# Side chains at the interface with a Knr4/Smi1-like protein

The target was a Knr4/Smi1-like domain-containing protein.

Target sequence: MWVNLLEEIRKTEAKYGDELNSPVTDQEIRNFEEAVLGKFPVNEIPSGYKKFLQTVNGLDFNGLVIYGLDQELLREENDEEVYGFIETNEQWHENDEQKKYLFFGDSDTAWYCLDVIKNEYLELDKPSGTPMNKFDDFNVMLADALKVSLDN

Starting minibinder: MTPEELAERMRIYLEKKPRFRRTGEGVSREDVADAPFMDEEDYAFLEKARELRAKAERYKEEGDLYRARKYLHRFLRQVDIAFFRR

Computed backbone of the complex, before any changes:
């Protein structure tokens, strides 16, 4: 579903001489999940997000950002530009009302997140925080975000 | 993003930080230094935002509109972090 949309993004970036970020390794994913579960009130990282990270370590395309692994969690330093998942969530959580969400990405107009209390995947309006869409799972949410970015 | 949208986002930021105001222009370091309500983290976000906008303008001048737009989005996101993390 979203894999084809991500490949369209890769083709677009390639037209302008850019490459998408490198995939995250299995060991990096395990270390990342351990860190996330230690910091945030969730039982697991969505499997769709792990598959996304194993394809590309975050995305910054056409106003859409999907977070990737924070630099300190990567085995080898690189110069790829990544908005770190943990750091970015800590920034959004400076607002206590936002601590109920685990954020996976954002655009000019929307946050894409998991409501960890209700276990619901949401698009929230930026800046109001009003739920604008609800998704059945992470994969549906990611596909919607990528499609919007391609149509932008 | 239009200049009007940028000015509106900066206006909202300044209302949430009532110790200073800006017109539709960007915020300079001197303007931020005269706003005693802002902490060091606020200054760091605004300084980074100015750098991103400057980079977008340089790409625009070079005719690289794809990267110019990319850095304009990065600038907007930096401003959003300052507004919506608090």
């Amino acid at each position: 579903m979203w894999v084809n949309l991500l490949e369209e993004i890769r083709k677009t970036e390639a037209k302008y001489g850019d490459e998408l970020n490198s995939p995250v390794t299995d060991q990096e994913i395990r270390n990342f999940e351990e860190a996330v579960l230690g910091k945030f009130p969730v039982n697991e990282i969505p499997s769709g997000y792990k598959k996304f990270l194993q394809t590309v370590n975050g995305l910054d395309f056409n106003g859409l950002v999907i977070y990737g692994l924070d630099q300190e969690l990567l085995r080898e330093e690189n110069d790829e530009e990544v908005y770190g998942f943990i750091e970015t969530n800590e920034q959004w959580h400076e607002n206590d009302e936002q601590k109920k969400y685990l954020f996976f990405g954002d655009s000019d107009t929307a946050w894409y997140c998991l409501d960890v209390i209700k276990n619901e995947y949401l698009e929230l309006d930026k800046p109001s925080g009003t739920p604008m869409n609800k998704f059945d799972d992470f994969n549906v949410m990611l596909a919607d975000a990528l499609k919007v970015s391609l149509d932008n | 993003m239009t200049p009007e949208e940028l000015a509106e986002r900066m206006r909202i930021y300044l209302e949430k930080k009532p110790r200073f105001r800006r017109t539709g222009e960007g915020v300079s370091r001197e303007d931020v230094a005269d706003a005693p309500f802002m902490d060091e983290e606020d200054y760091a976000f605004l300084e980074k935002a100015r750098e991103l906008r400057a980079k977008a303008e340089r790409y625009k001048e070079e005719g690289d509109l794809y990267r110019a737009r990319k850095y304009l989005h990065r600038f907007l996101r930096q401003v959003d972090i300052a507004f919506f993390r608090r």

Every structure and binding outcome here is a prediction from a modelled interface, not a measurement.

## Helix 3

The first mutant carried Y66G. The binder's Tyr66 had lain against target Glu13 and Tyr16, hydrogen-bonding to the glutamate. With glycine, the complex was predicted to be far less stable than with the starting design. No reliable pose emerged, plausibly because both the ring and its hydroxyl were gone.

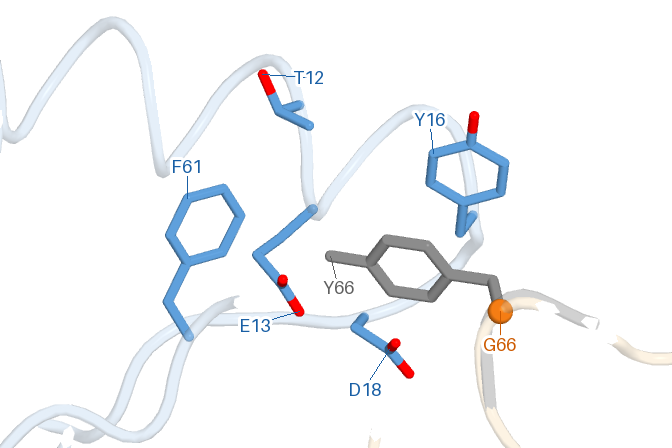
Y66G near target Glu13 and Tyr16, with the old side chain gray, the new residue orange and target residues blue. In every panel, a dashed line is a polar contact in that particular model; the text goes by what most predictions agree on, which may be fewer bonds.

Y66L replaced the same tyrosine with an aliphatic side chain. This variant was predicted to lose much of its affinity. Again the binder could not be placed with confidence, suggesting that hydrophobic bulk alone could not stand in for tyrosine.

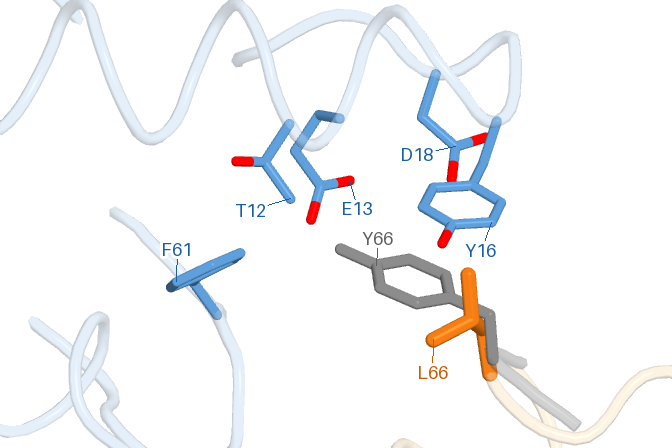
Y66L near target Glu13, Tyr16 and Phe61.

D80R reversed the charge of binder Asp80, which had formed a salt bridge with target Lys126. Modelled binding was looser than in the starting design. Arg80 reached the backbone of target Asp108, but the pose shifted, and binder Arg9 and Arg85 lost hydrogen bonds. Repulsion from Lys126 probably contributed.

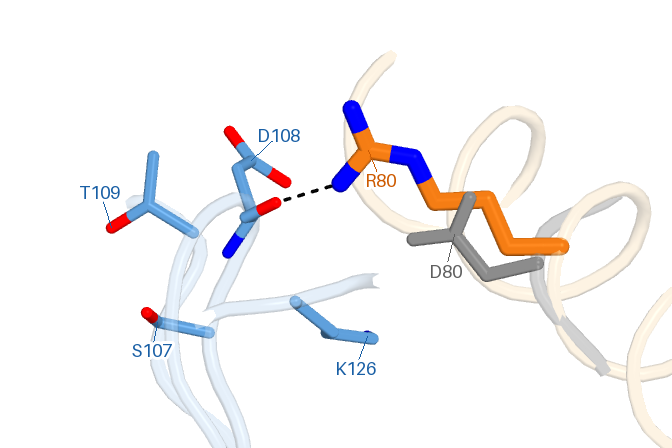
D80R beside target Asp108 and Lys126.

F84L altered a binder residue that rested on target Trp111 and Pro127, its backbone hydrogen-bonded to Gln98. In the model, this variant engaged the target more strongly than the start did, and it became the running best. Leucine kept the same contacts, so they did not explain the gain; it may simply have fitted better.

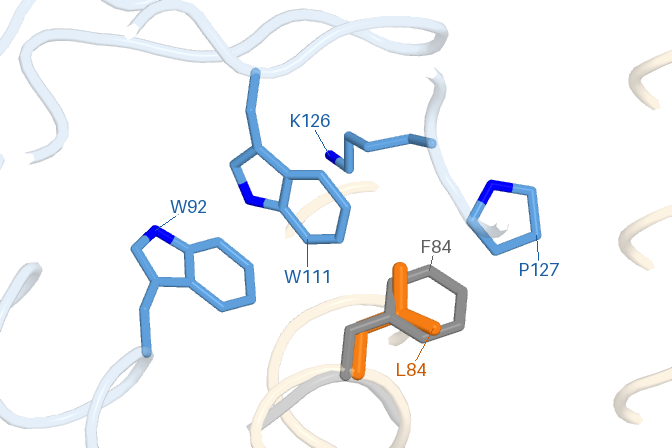
F84L among target Trp92, Trp111, Lys126 and Pro127.

## The amino terminus and helix 1

M1Y replaced the binder's first residue, which had leaned on target Asp108. The computed complex was less stable than that of the running best. Tyr1 only grazed target Asp108 and Thr109, perhaps because a rigid ring settled there less easily than flexible methionine.

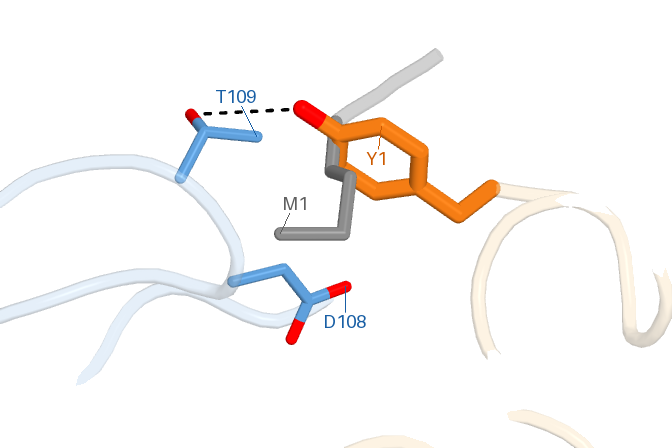
M1Y near target Asp108 and Thr109, with the old binder laid onto the new pose.

L6R put a charge in place of binder Leu6, which had no lasting contact with the target. The variant gained predicted affinity, making L6R/F84L the running best. Arg6 merely brushed target Asn95, but binder Met10 now met target Pro127 and binder Arg21 paired with target Asp108, while binder Leu84 lost its backbone hydrogen bond. The benefit was therefore probably indirect.

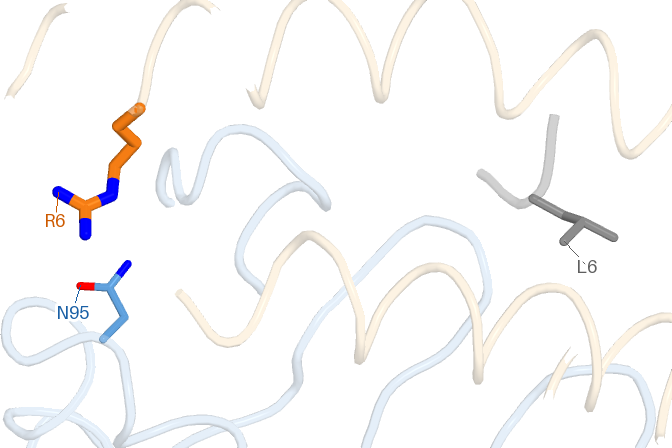
L6R near target Asn95, with the old binder overlaid on the new pose.

## The target-facing sides of helices 2 and 3

R77P replaced binder Arg77, which lay across target Val65 and Tyr83 and formed a salt bridge with Asp106. Binding was predicted to be far looser than for the running best. The model gave no dependable pose. Proline lacks both the charge and the amide hydrogen that a helix uses, so it may have harmed contacts and backbone together.

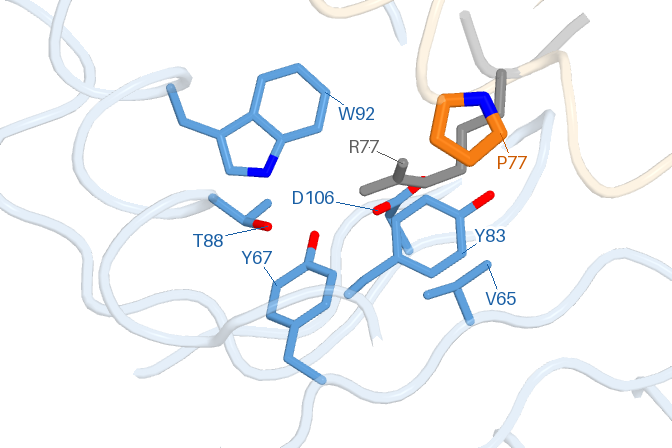
R77P near target Val65, Tyr83 and Asp106.

H73Y enlarged the ring of binder His73, which sat against the target loop at Asn62 and Gly63. The modelled variant engaged the target about as strongly as the running best did and was not kept. Tyrosine covered the same residues, apparently adding nothing useful.

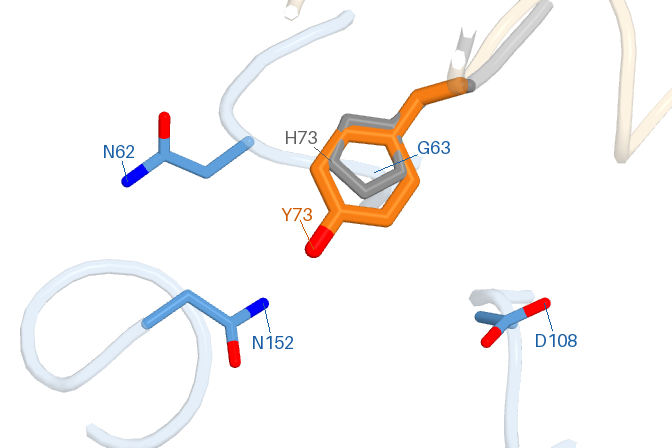
H73Y beside target Asn62 and Gly63.

F45Y added a hydroxyl to Phe45, in binder helix 2, which touched target Gln91. The complex was expected to be about as stable as before, so phenylalanine stayed. Tyr45 exchanged packing for a hydrogen bond to Gln91, seemingly an even trade.

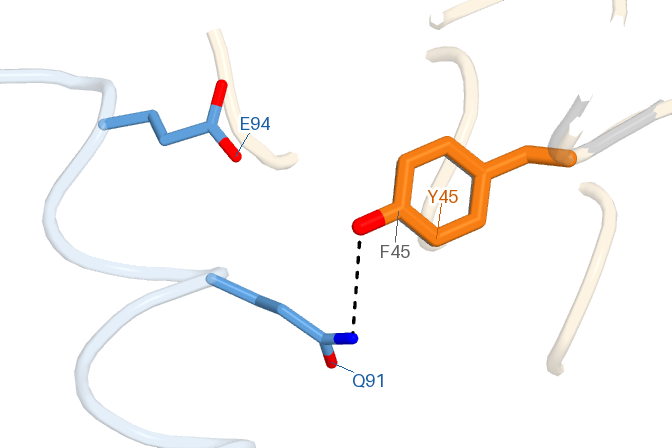
F45Y near target Gln91 and Glu94.

L84V shortened binder Leu84, then nestled against target Trp111, Lys126 and Pro127. This variant was predicted to lose affinity. Valine touched target Trp92 instead, binder Met10 and Tyr13 left Pro127, and binder Arg21 lost its salt bridge. Valine was probably too short for a site that both leucine and phenylalanine could reach.

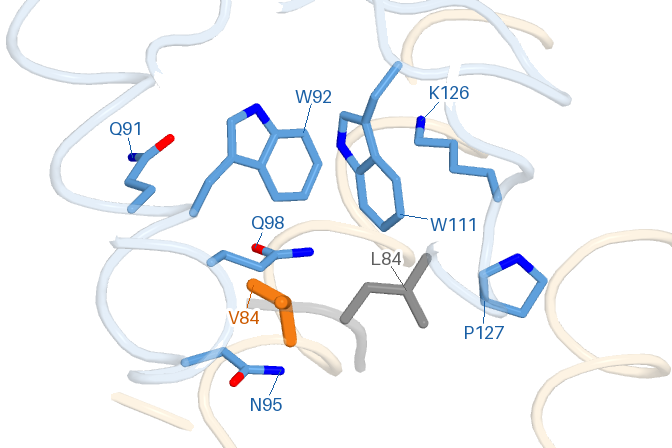
L84V among target Trp92, Trp111, Lys126 and Pro127.

H73K gave the binder a flexible, charged chain where histidine had met target Asn62 and Gly63. Its predicted binding was hard to distinguish from the running best, and histidine remained. Lys73 preserved the packing and added a hydrogen bond to the Asn62 backbone. The loop seemed to accept quite different side chains.

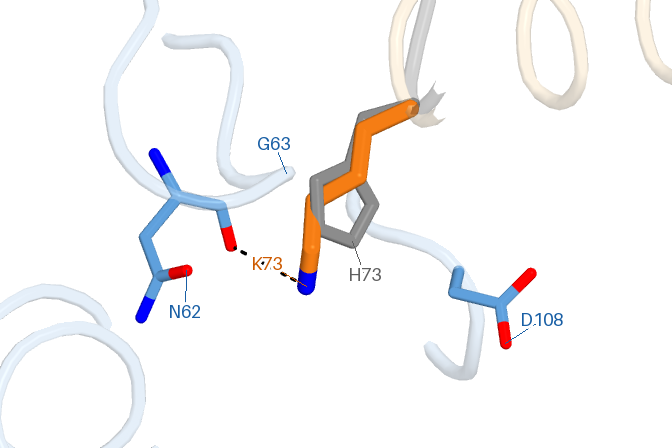
H73K beside target Asn62, Gly63 and Asp108.

R74K exchanged one basic residue for another where binder Arg74 bridged to target Asp60 and Glu81. In the model, the variant held the target about as strongly as the running best did, and it was set aside. Lysine retained both salt bridges, suggesting that either kind of positive group would serve.

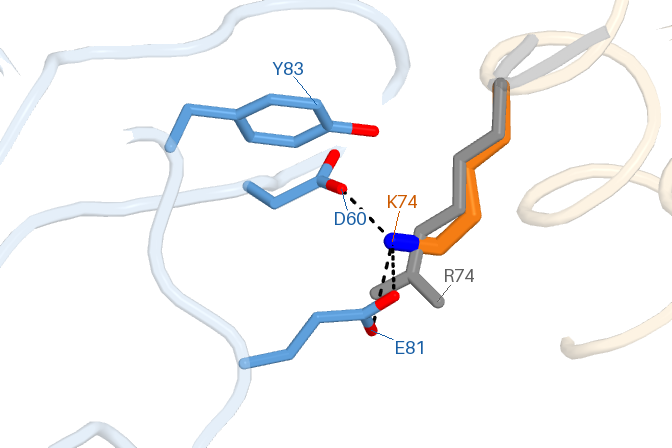
R74K near target Asp60, Glu81 and Tyr83.

## The flank of helix 3

L72F enlarged binder Leu72, which made no consistent contact with the target. The computed stability of the complex hardly changed, and leucine stayed. Phe72 also found no partner, and binder His73 lost its contact with target Asn62 at no evident cost.

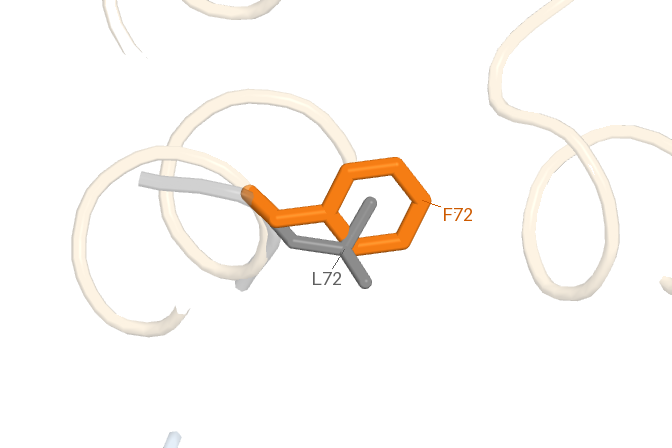
L72F, with no target residue close enough to draw.

F75A removed the ring of binder Phe75, likewise without a regular partner on the target. The variant showed a large gain in predicted affinity, and L6R/F75A/F84L became the running best. The contacts did not explain this: Ala75 stayed clear of the target, and binder Phe45 lost its contact with target Gln91. Removing bulk may have let the binder's helices settle differently.

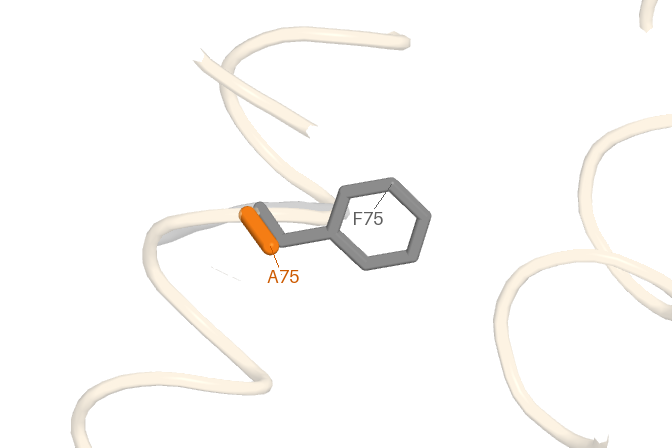
F75A, with no target residue near enough to be shown.

## Around the target's Asp106, Glu94 and Lys126

R77P was tried again on this background, removing the arginine that met target Val65, Tyr83 and Asp106. Predicted binding was looser than for the running best, though the drop was smaller than before. Proline kept only Tyr83. Binder Gln78 gained a hydrogen bond to that tyrosine and binder Ile81 reached target Gln91, but binder Asp80 now lay near the like charge of Asp106. The new contacts apparently could not offset the lost ones and the likely helix strain.

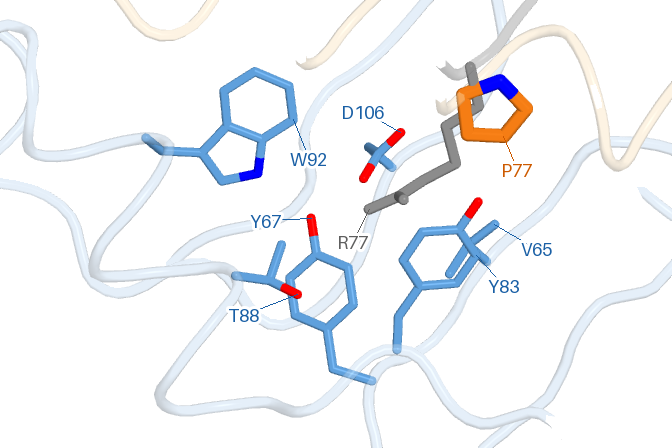
R77P among target Val65, Tyr83, Trp92 and Asp106.

E41R reversed the charge of binder Glu41, which sat close to target Glu94. The complex was predicted to be about as stable as before, and the substitution was not carried forward. Arg41 formed a salt bridge with Glu94 while binder Arg86 lost its own, so one pairing probably just replaced another.

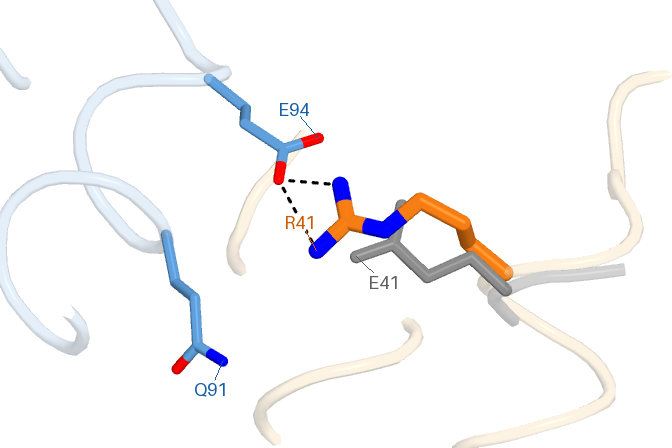
E41R near target Gln91 and Glu94.

L76Y changed binder Leu76, which only skimmed target Asp108. The variant roughly kept the predicted affinity of the running best and was not adopted. Tyrosine made the same glancing contact, so its extra size apparently went unused.

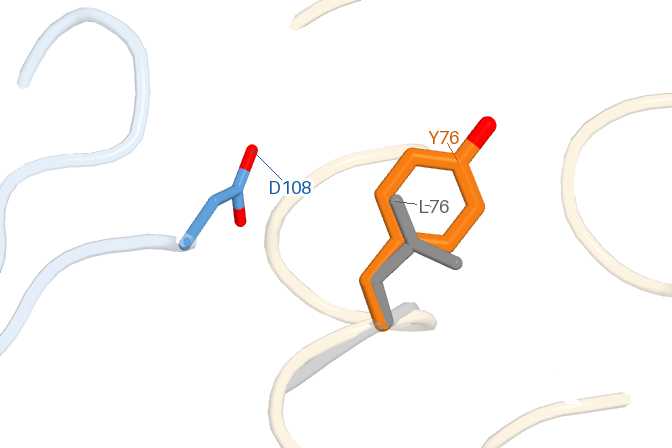
L76Y beside target Asp108.

R77H put histidine in place of the binder arginine spanning target Val65, Tyr83 and Asp106. Modelled binding was nearly indistinguishable from the running best, which kept arginine. His77 stayed against Tyr83 and hydrogen-bonded to Asp106, while binder Arg74 traded its salt bridge with target Glu81 for packing against Asp60 and Glu81. Set beside the proline mutants, this suggested that an intact helix and a polar partner for Asp106 mattered more than a full charge.

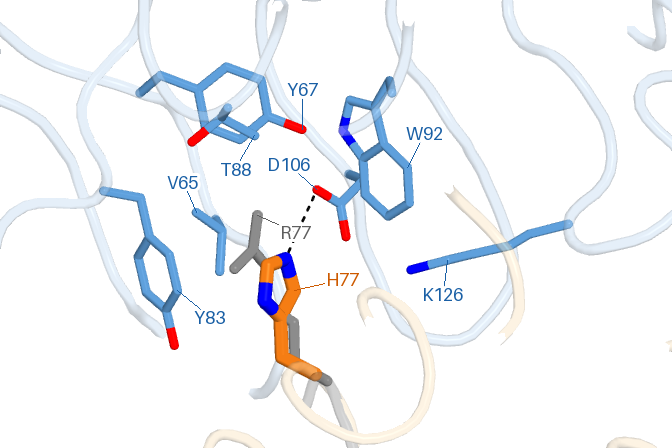
R77H near target Val65, Tyr83 and Asp106.

D80L removed the charge of binder Asp80, which paired with target Lys126 but also lay near the acidic Asp108. Binding was predicted to be far looser than for the running best. Binder Leu80 and Leu76 both rested on Asp108, but the Lys126 bridge was gone, and binder Tyr13, Arg85 and Arg86 each lost a contact. As with D80R, the likely cause was leaving Lys126 without its acidic partner.

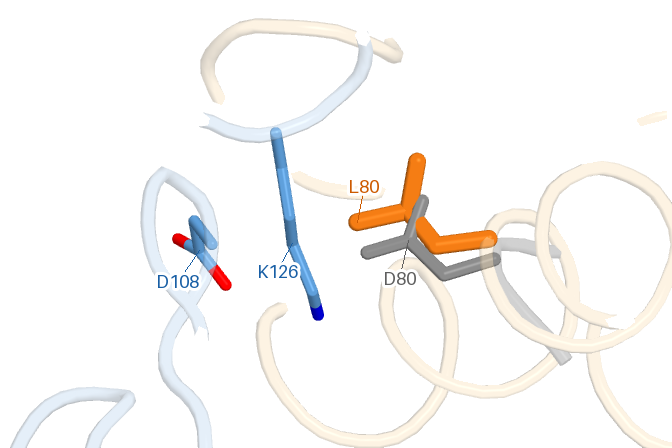
D80L beside target Asp108 and Lys126.

## The interface as a whole

The best design overall was L6R/F75A/F84L. It was predicted to bind far better than the start, with a confidently modelled interface.

Final sequence: MTPEERAERMRIYLEKKPRFRRTGEGVSREDVADAPFMDEEDYAFLEKARELRAKAERYKEEGDLYRARKYLHRALRQVDIAFLRR

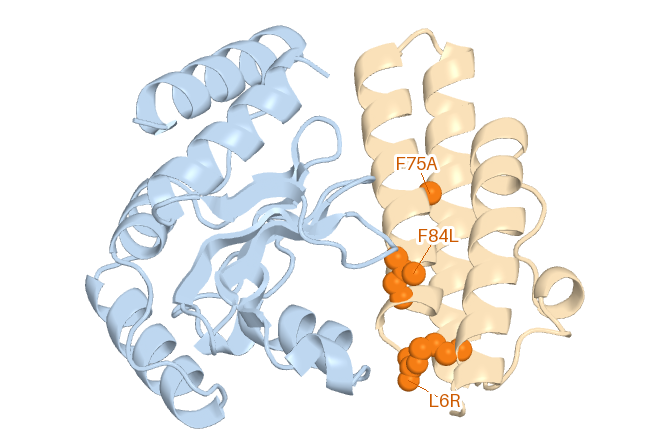
The final complex, with the target pale blue, the binder pale orange and the side chains that differ from the start as orange spheres.

The predictions favored a binder that presented helix 3 to this target, with basic side chains facing its acidic surface. Binder Arg67 and Lys70 served the target patch at Glu13 and Asp18, arginine or lysine at 74 met target Asp60 and Glu81, and binder Arg85 and Arg86 paired with target Glu94. Position 77 accepted arginine or histidine against target Tyr83 and Asp106, whereas position 80 favored aspartate opposite target Lys126.

For packing, the models preferred tyrosine at binder position 66, against target Glu13 and Tyr16, and leucine at 84, against target Trp111 and Pro127. Away from the main contacts they favored alanine at 75 and arginine at 6, while binder positions 41, 45, 72, 73 and 76 tolerated the substitutions tried. They argued against glycine or leucine at 66, proline at 77, removing or reversing the charge at 80, shortening 84 to valine, and tyrosine at the amino terminus.